The starting design was a nanobody (VHH) docked against a putative monodehydroascorbate reductase (NADH) from Fabaceae.

Target sequence: MEGQEYLKKSKVIKIDSKKSWEHYISYATNQSYPVVVHFSAFWCVPSIQMNPFFQELASNYQDVLFLTLDVDEVKEIASKMEIKAIPTFLFLNGGTLVDKIVGANPDEIRKRVDHFIQSTPS

Starting nanobody: EVQLVESGGGLVQPGRSLTLSCAASGFTFIGKLVGWYRQAPGKQRELVAAIWSSSKKYADSVKGRFTISRDNAKNSIYLQMNSLRPEDTALYYCAALDTDTGNVYWGQGTQVTVSS

In silico complex, binder last:
């Protein structure tokens, strides 16, 4: 119960460190939660403009963990995940990358979230 | 209610310097992401320099030549542009980004023209 108070599924969680990233990815892997990650940067206007849309997704898809991070704050993670452009949205299931969208396209992202949830890979 | 006003643009010869200023009203730069963007004719608007908290970001094309700074007391940011090149010719915009709402506030722009 207290763990779910700290992990509000209807809310976008900001990742500001490698430790925080490892915590949420491990949590999602152990619980088999789908994860969508928004790789952003504070200087990137299209990324910042996607924030209210991403919060809307988190509010509508409460069985999915929505994470956001700034590639300049957590450069090691962005490099490890091979992020070459921003915004980029990664879709993870059980810790495994299953889809990737580059660019700020709300309609395409919503379609793929719908697909992601309906398609439960095993 | 938010207003960003740029100043300091002009026509200069290559190799010269300019300082751009941006003053905000109805909005405080403290704790906010602010910066300079530019758009040359026929091109997309691109980042020049941004400042957030203690972090700064510069476009590769201006590193070592341009410096962004902030004066919280005057609610202003500045862009010191040294060793100007013809390729720096563009309309320069001040911008403030509200990450909580996703709103981006733009100034009207100040023209910088670098020509012999």

Every structure and binding effect here was computed rather than measured. Numbering runs sequentially along each chain, not by an antibody scheme.

The nanobody covered an aromatic loop and the helical stretch beside it. On the loop, target F42 met binder L33, W52 and S55, while target W43 met binder L33, L47 and K57. Binder Y37 hydrogen-bonded to the backbone of target W43 and, with fellow framework residue W106, rested against target V45. CDR3 took the helix: binder L97 lay on target V45 and I48, binder V104 on V45 and Q49, and binder T99 on I48, with a backbone hydrogen bond to target N51. All mutations below were in the binder.

## Round 1: S55->A and V104->I

Given S55->A and V104->I, predicted binding dropped sharply. S55 in CDR2 had touched target F42, and V104 in CDR3 had sat against target V45 and Q49. The variant could not be placed reliably, so the lost hydroxyl and the extra methyl group could not be judged separately. The starting sequence remained the working design.

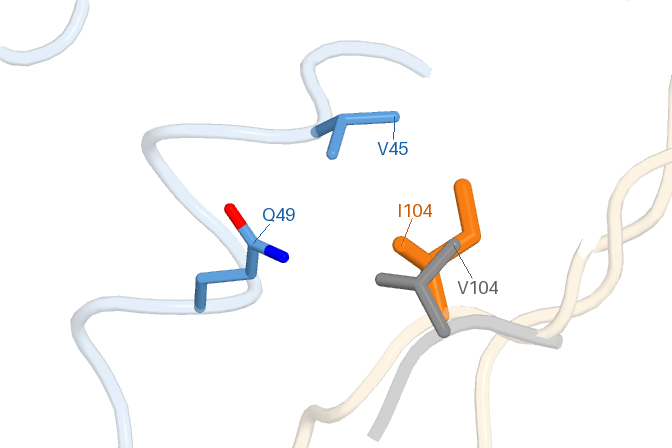
V104->I overlaid on the earlier pose beside target V45 and Q49, with the old side chain gray, the new one orange and target residues blue. Each close-up shows one of several predicted models, with close polar atoms joined by dashes; the text follows the consensus of the predictions, so the two can differ.

## Round 2: L97->T

With L97->T, modelled binding deteriorated badly relative to the working design. This CDR3 leucine had spanned target V45 and I48, and no dependable pose emerged without it. Threonine is shorter and more polar, so it probably covered that hydrophobic patch poorly.

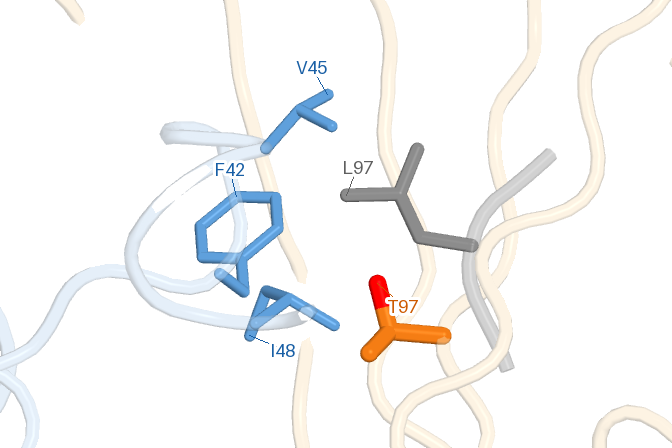
L97->T with target F42, V45 and I48.

## Round 3: W52->Q and S55->R

The computed outcome of W52->Q with S55->R was positive for binding, and both joined the working design. Both CDR2 positions still contacted target F42, and R55 also reached target D70 and E73, forming salt bridges with each. Binder A50 and K57 gained contact with F42 as well. Charge pairing or a better fit around the aromatic ring could have helped, but neither mutation was tested alone.

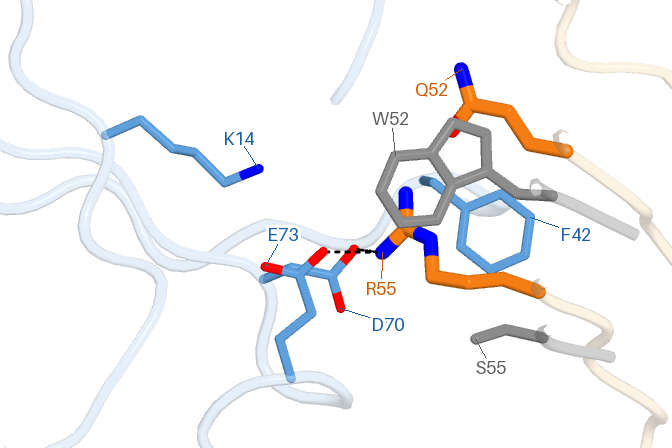
S55->R and W52->Q with target K14, F42, D70 and E73.

## Round 4: A50->I

According to the prediction, the A50->I variant bound far worse than the working design. Like alanine, isoleucine at this CDR2 position touched target F42 and W43, but binder Q52 lost its contact with F42. The extra bulk probably disturbed how the loop seated.

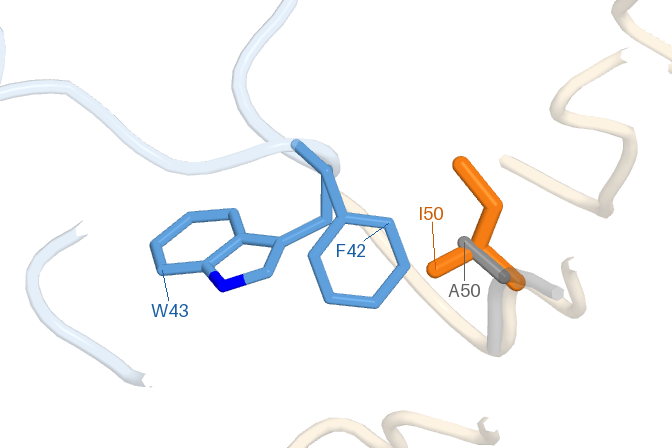
A50->I with target F42 and W43.

## Round 5: T99->I

Predicted binding stayed about level with T99->I, which was not kept. Threonine had rested on target I48, whereas isoleucine only grazed I48 and N51. A greasier side chain next to a hydrophobic residue did not produce closer packing.

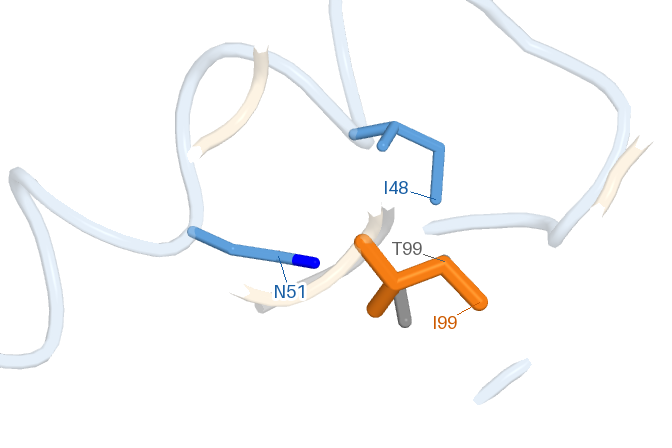
T99->I with target I48 and N51.

## Round 6: D98->S and G102->H

After D98->S and G102->H, computed binding deteriorated. In CDR3, position 98 lost its faint contact with target I48. G102 had skimmed target I48, Q49 and P52, and histidine settled onto P52. Meanwhile binder A50, T99 and W106 lost their packing on target F42, I48 and V45, respectively, suggesting that one local gain came at the expense of the wider fit.

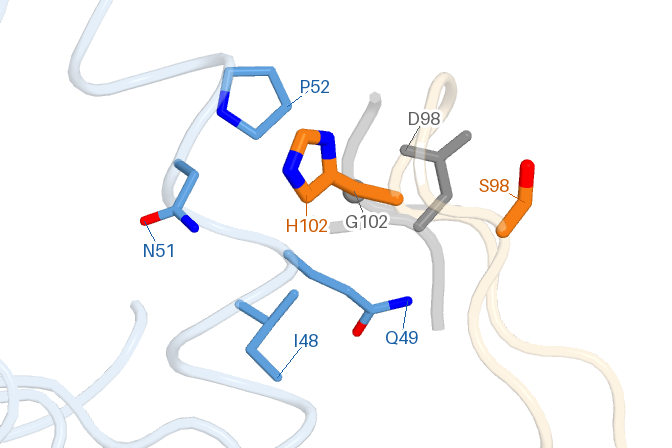
G102->H and D98->S with target I48, Q49, N51 and P52.

## Round 7: T101->R and G102->D

T101->R with G102->D came out strongly negative for predicted binding. Both original residues had lightly touched the target helix around P52, and the variant had no reliable pose. New charges may have suited this uncharged surface poorly, or the loop may have needed its glycine.

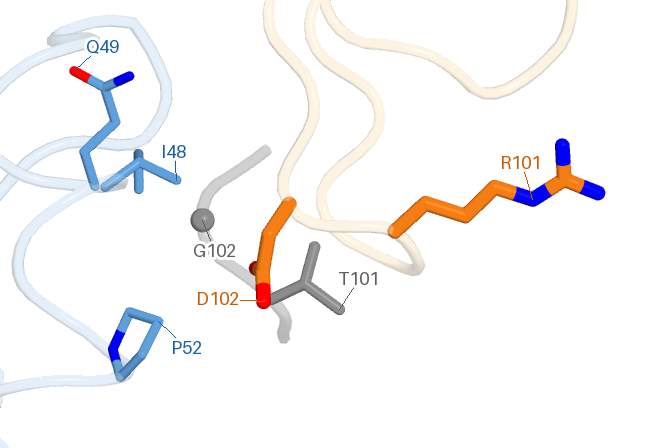
G102->D and T101->R with target I48, Q49 and P52.

## Round 8: A50->F

The A50->F variant was predicted to bind far worse than the working design. Alanine had fitted against target F42 and W43, where another ring might seem a natural partner, yet no convincing complex formed. Most likely there was no room for it.

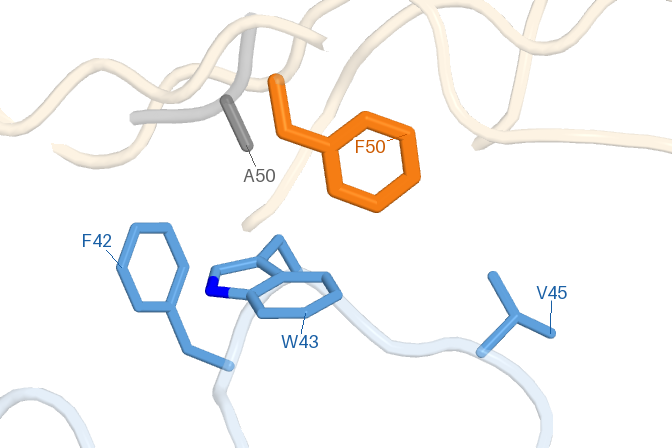
A50->F with target F42, W43 and V45.

## Round 9: R55->N and T99->I

Given R55->N and T99->I, modelled binding held roughly steady, and the working design was unchanged. N55 lost the salt bridges to target D70 and E73 and only brushed F42. I99 traded packing on target I48 for a backbone hydrogen bond to N51. Since T99->I alone had been neutral, the salt bridges appeared less important than they looked, although the hydrogen bond may have compensated.

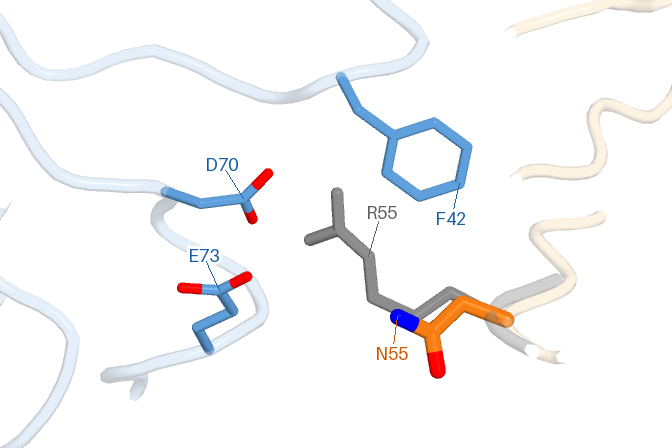
R55->N with target F42, D70 and E73.

## Round 10: A50->L and D100->L

With A50->L and D100->L, expected binding deteriorated severely. A50 had sat against target F42 and W43, while D100 in CDR3 had hardly reached target P52. There was no trustworthy pose to inspect, but the earlier results at position 50 made crowding the likelier cause.

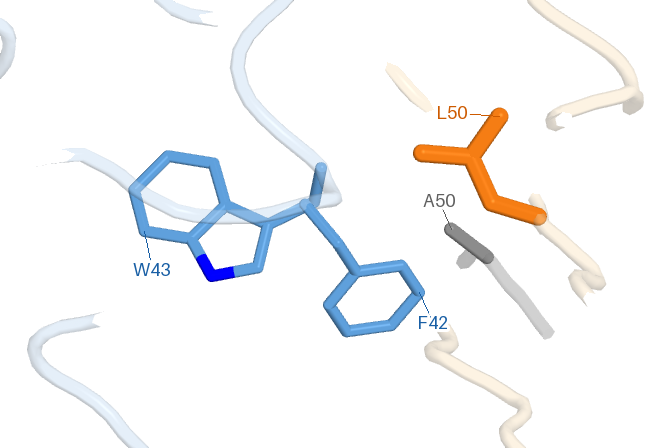
A50->L with target F42 and W43.

## Round 11: D100->L

The computed outcome of D100->L alone was essentially flat, and it was not carried forward. Leucine, like aspartate, only skimmed target P52. This pointed to A50->L as the damaging half of the previous pair.

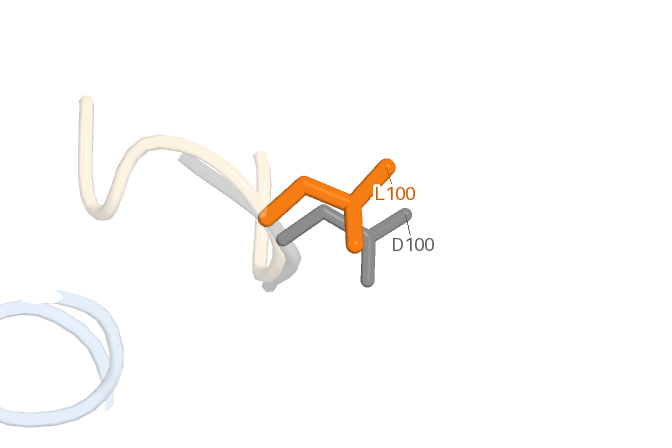
D100->L, with no target residue close enough to be drawn.

## Round 12: I51->F and L97->W

By prediction, the variant with I51->F and L97->W bound far worse. Position 51 in CDR2 grazed target F42 before and after. W97 kept contact with target I48, added W43 and hydrogen-bonded to the backbone of F42, but left V45. Uncovering V45 may have mattered, as may the added bulk at either position; the pair could not be separated.

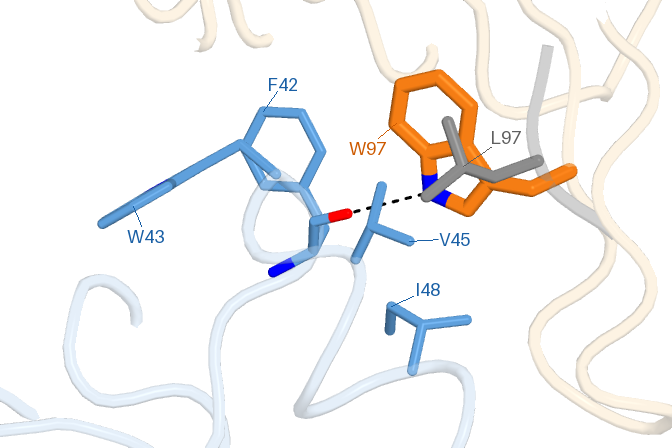
L97->W with target F42, W43, V45 and I48.

## Round 13: T99->K

Predicted binding rose with T99->K, which entered the working design. Threonine's packing on target I48 gave way to a backbone hydrogen bond to target N51. That bond needs no lysine, and I99 had made it in round 9 without a net gain, so the contacts did not fully explain the improvement.

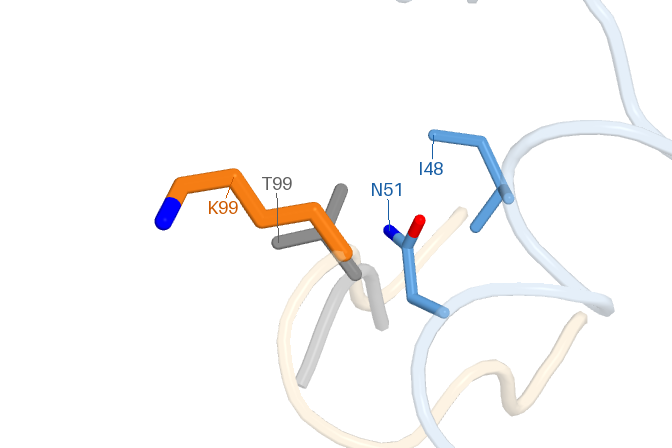
T99->K with target I48 and N51.

## Round 14: T101->D and G102->N

Following T101->D and G102->N, modelled binding deteriorated greatly. The old residues had made only glancing contacts with the target, T101 with P52 and G102 with I48, Q49 and P52, yet the variant could not be docked with confidence. Opposite charges at 101 had now fared alike, with loss of the glycine as a common suspect.

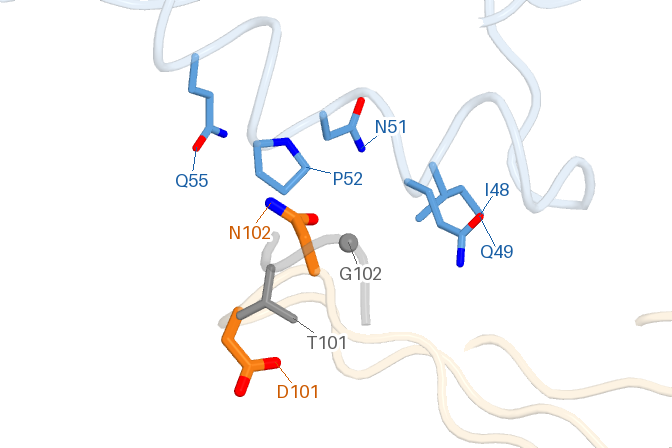
G102->N and T101->D with target I48, Q49, N51, P52 and Q55.

## Round 15: L33->S

L33->S was computed to be positive for binding and was kept. In CDR1, serine preserved leucine's contact with target F42 and added a hydrogen bond to its backbone. Binder L97 gained packing on target W43 and binder V104 on target V45, while binder R55 lost its packing and salt bridge with target E73. A small polar residue plausibly let the loop sit more snugly while satisfying one of its backbone groups.

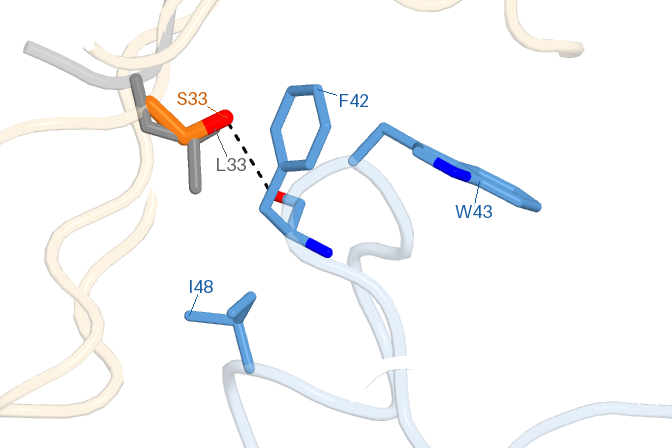
L33->S with target F42, W43 and I48.

## Round 16: A50->Y

The prediction had the A50->Y variant binding far worse than the working design. Alanine by now rested only on target W43, and tyrosine touched both F42 and W43. As with the other large residues here, crowding probably outweighed any added contact.

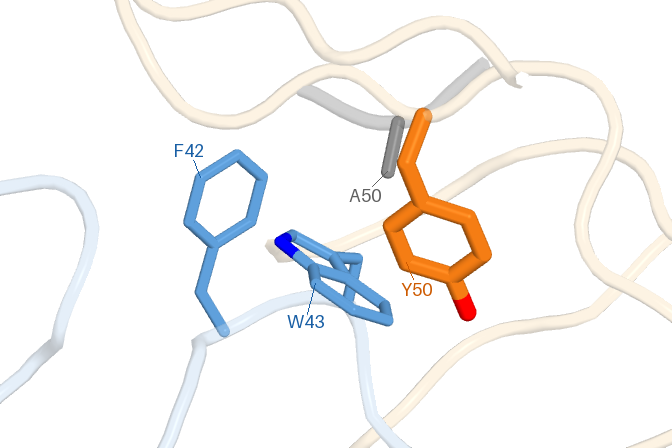
A50->Y with target F42 and W43.

## Round 17: G102->A

Given G102->A, computed binding fell steeply. Glycine's light contact with target I48, Q49 and P52 became firmer packing on P52, and binder L97 lost target W43. This isolated the glycine as important. Size alone seemed an incomplete explanation, since the histidine pair in round 6 had suffered less; CDR3 may have relied on a backbone shape that glycine adopts most easily.

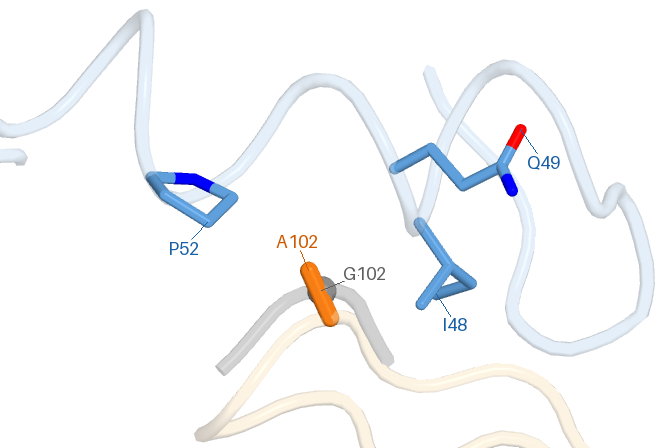
G102->A with target I48, Q49 and P52.

## Round 18: S53->D

With S53->D, predicted binding persisted about unchanged, and serine stayed. Neither residue made a lasting contact with the target, so the new CDR2 charge apparently had little to interact with.

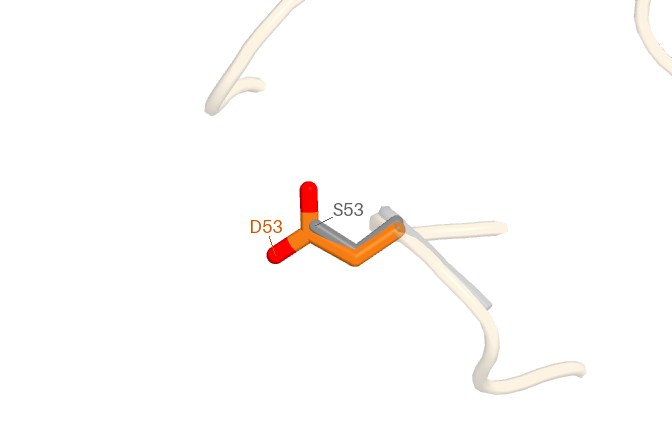
S53->D, with no target residue near enough to show.

## Round 19: D100->L and G102->P

The computed result for D100->L with G102->P was strongly negative. Position 100 lost a faint contact with target Q55. Proline pressed on target P52, which glycine had only skimmed, and binder L97 again came off target W43. Because D100->L had been neutral earlier, replacing the glycine was the likely cause.

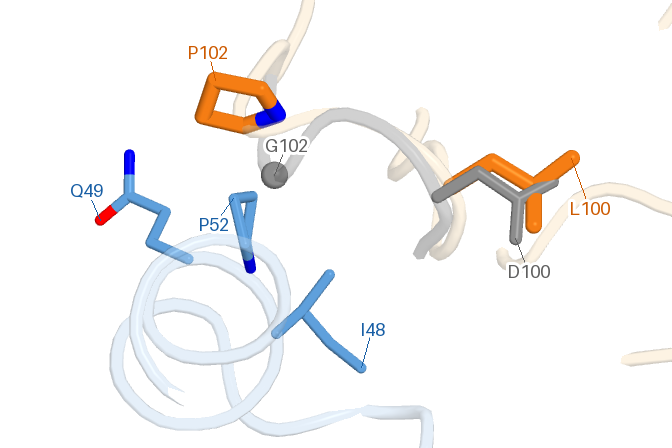
G102->P and D100->L with target I48, Q49 and P52.

## The final design

The best design came from round 15 and carried L33->S, W52->Q, S55->R and T99->K. It was predicted to bind far better than the start, with a confidently modelled interface.

Final nanobody: EVQLVESGGGLVQPGRSLTLSCAASGFTFIGKSVGWYRQAPGKQRELVAAIQSSRKKYADSVKGRFTISRDNAKNSIYLQMNSLRPEDTALYYCAALDKDTGNVYWGQGTQVTVSS

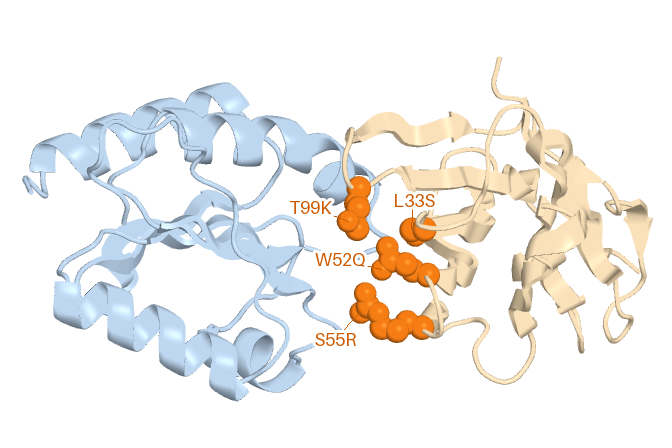
The whole final complex, with the target pale blue, the binder pale orange and side chains that differ from the start as orange spheres.

## What this target wants

The predictions favored a close fit around target F42 and W43, built from small binder residues: serine at 33 to hydrogen-bond the loop backbone, and alanine at 50. Binder Q52, R55 and K57 surrounded F42, with R55 and K57 forming salt bridges to target D70 and D72, respectively, though the charge at 55 appeared dispensable. Framework Y37, L47 and W106 held target W43 and V45 but were never varied.

Along the helix, the favored binder had leucine at 97 across target W43, V45 and I48, valine at 104 on target V45 and Q49, lysine at 99 with its backbone bonded to target N51, and glycine at 102 near target P52.

On these predictions, the things to avoid were enlarging A50, replacing G102 and making L97 short and polar; tryptophan at 97 was also suspect. The single mutations at peripheral positions 53 and 100 made little difference, and a new contact was a poor guide to improvement unless the rest of the interface stayed well seated.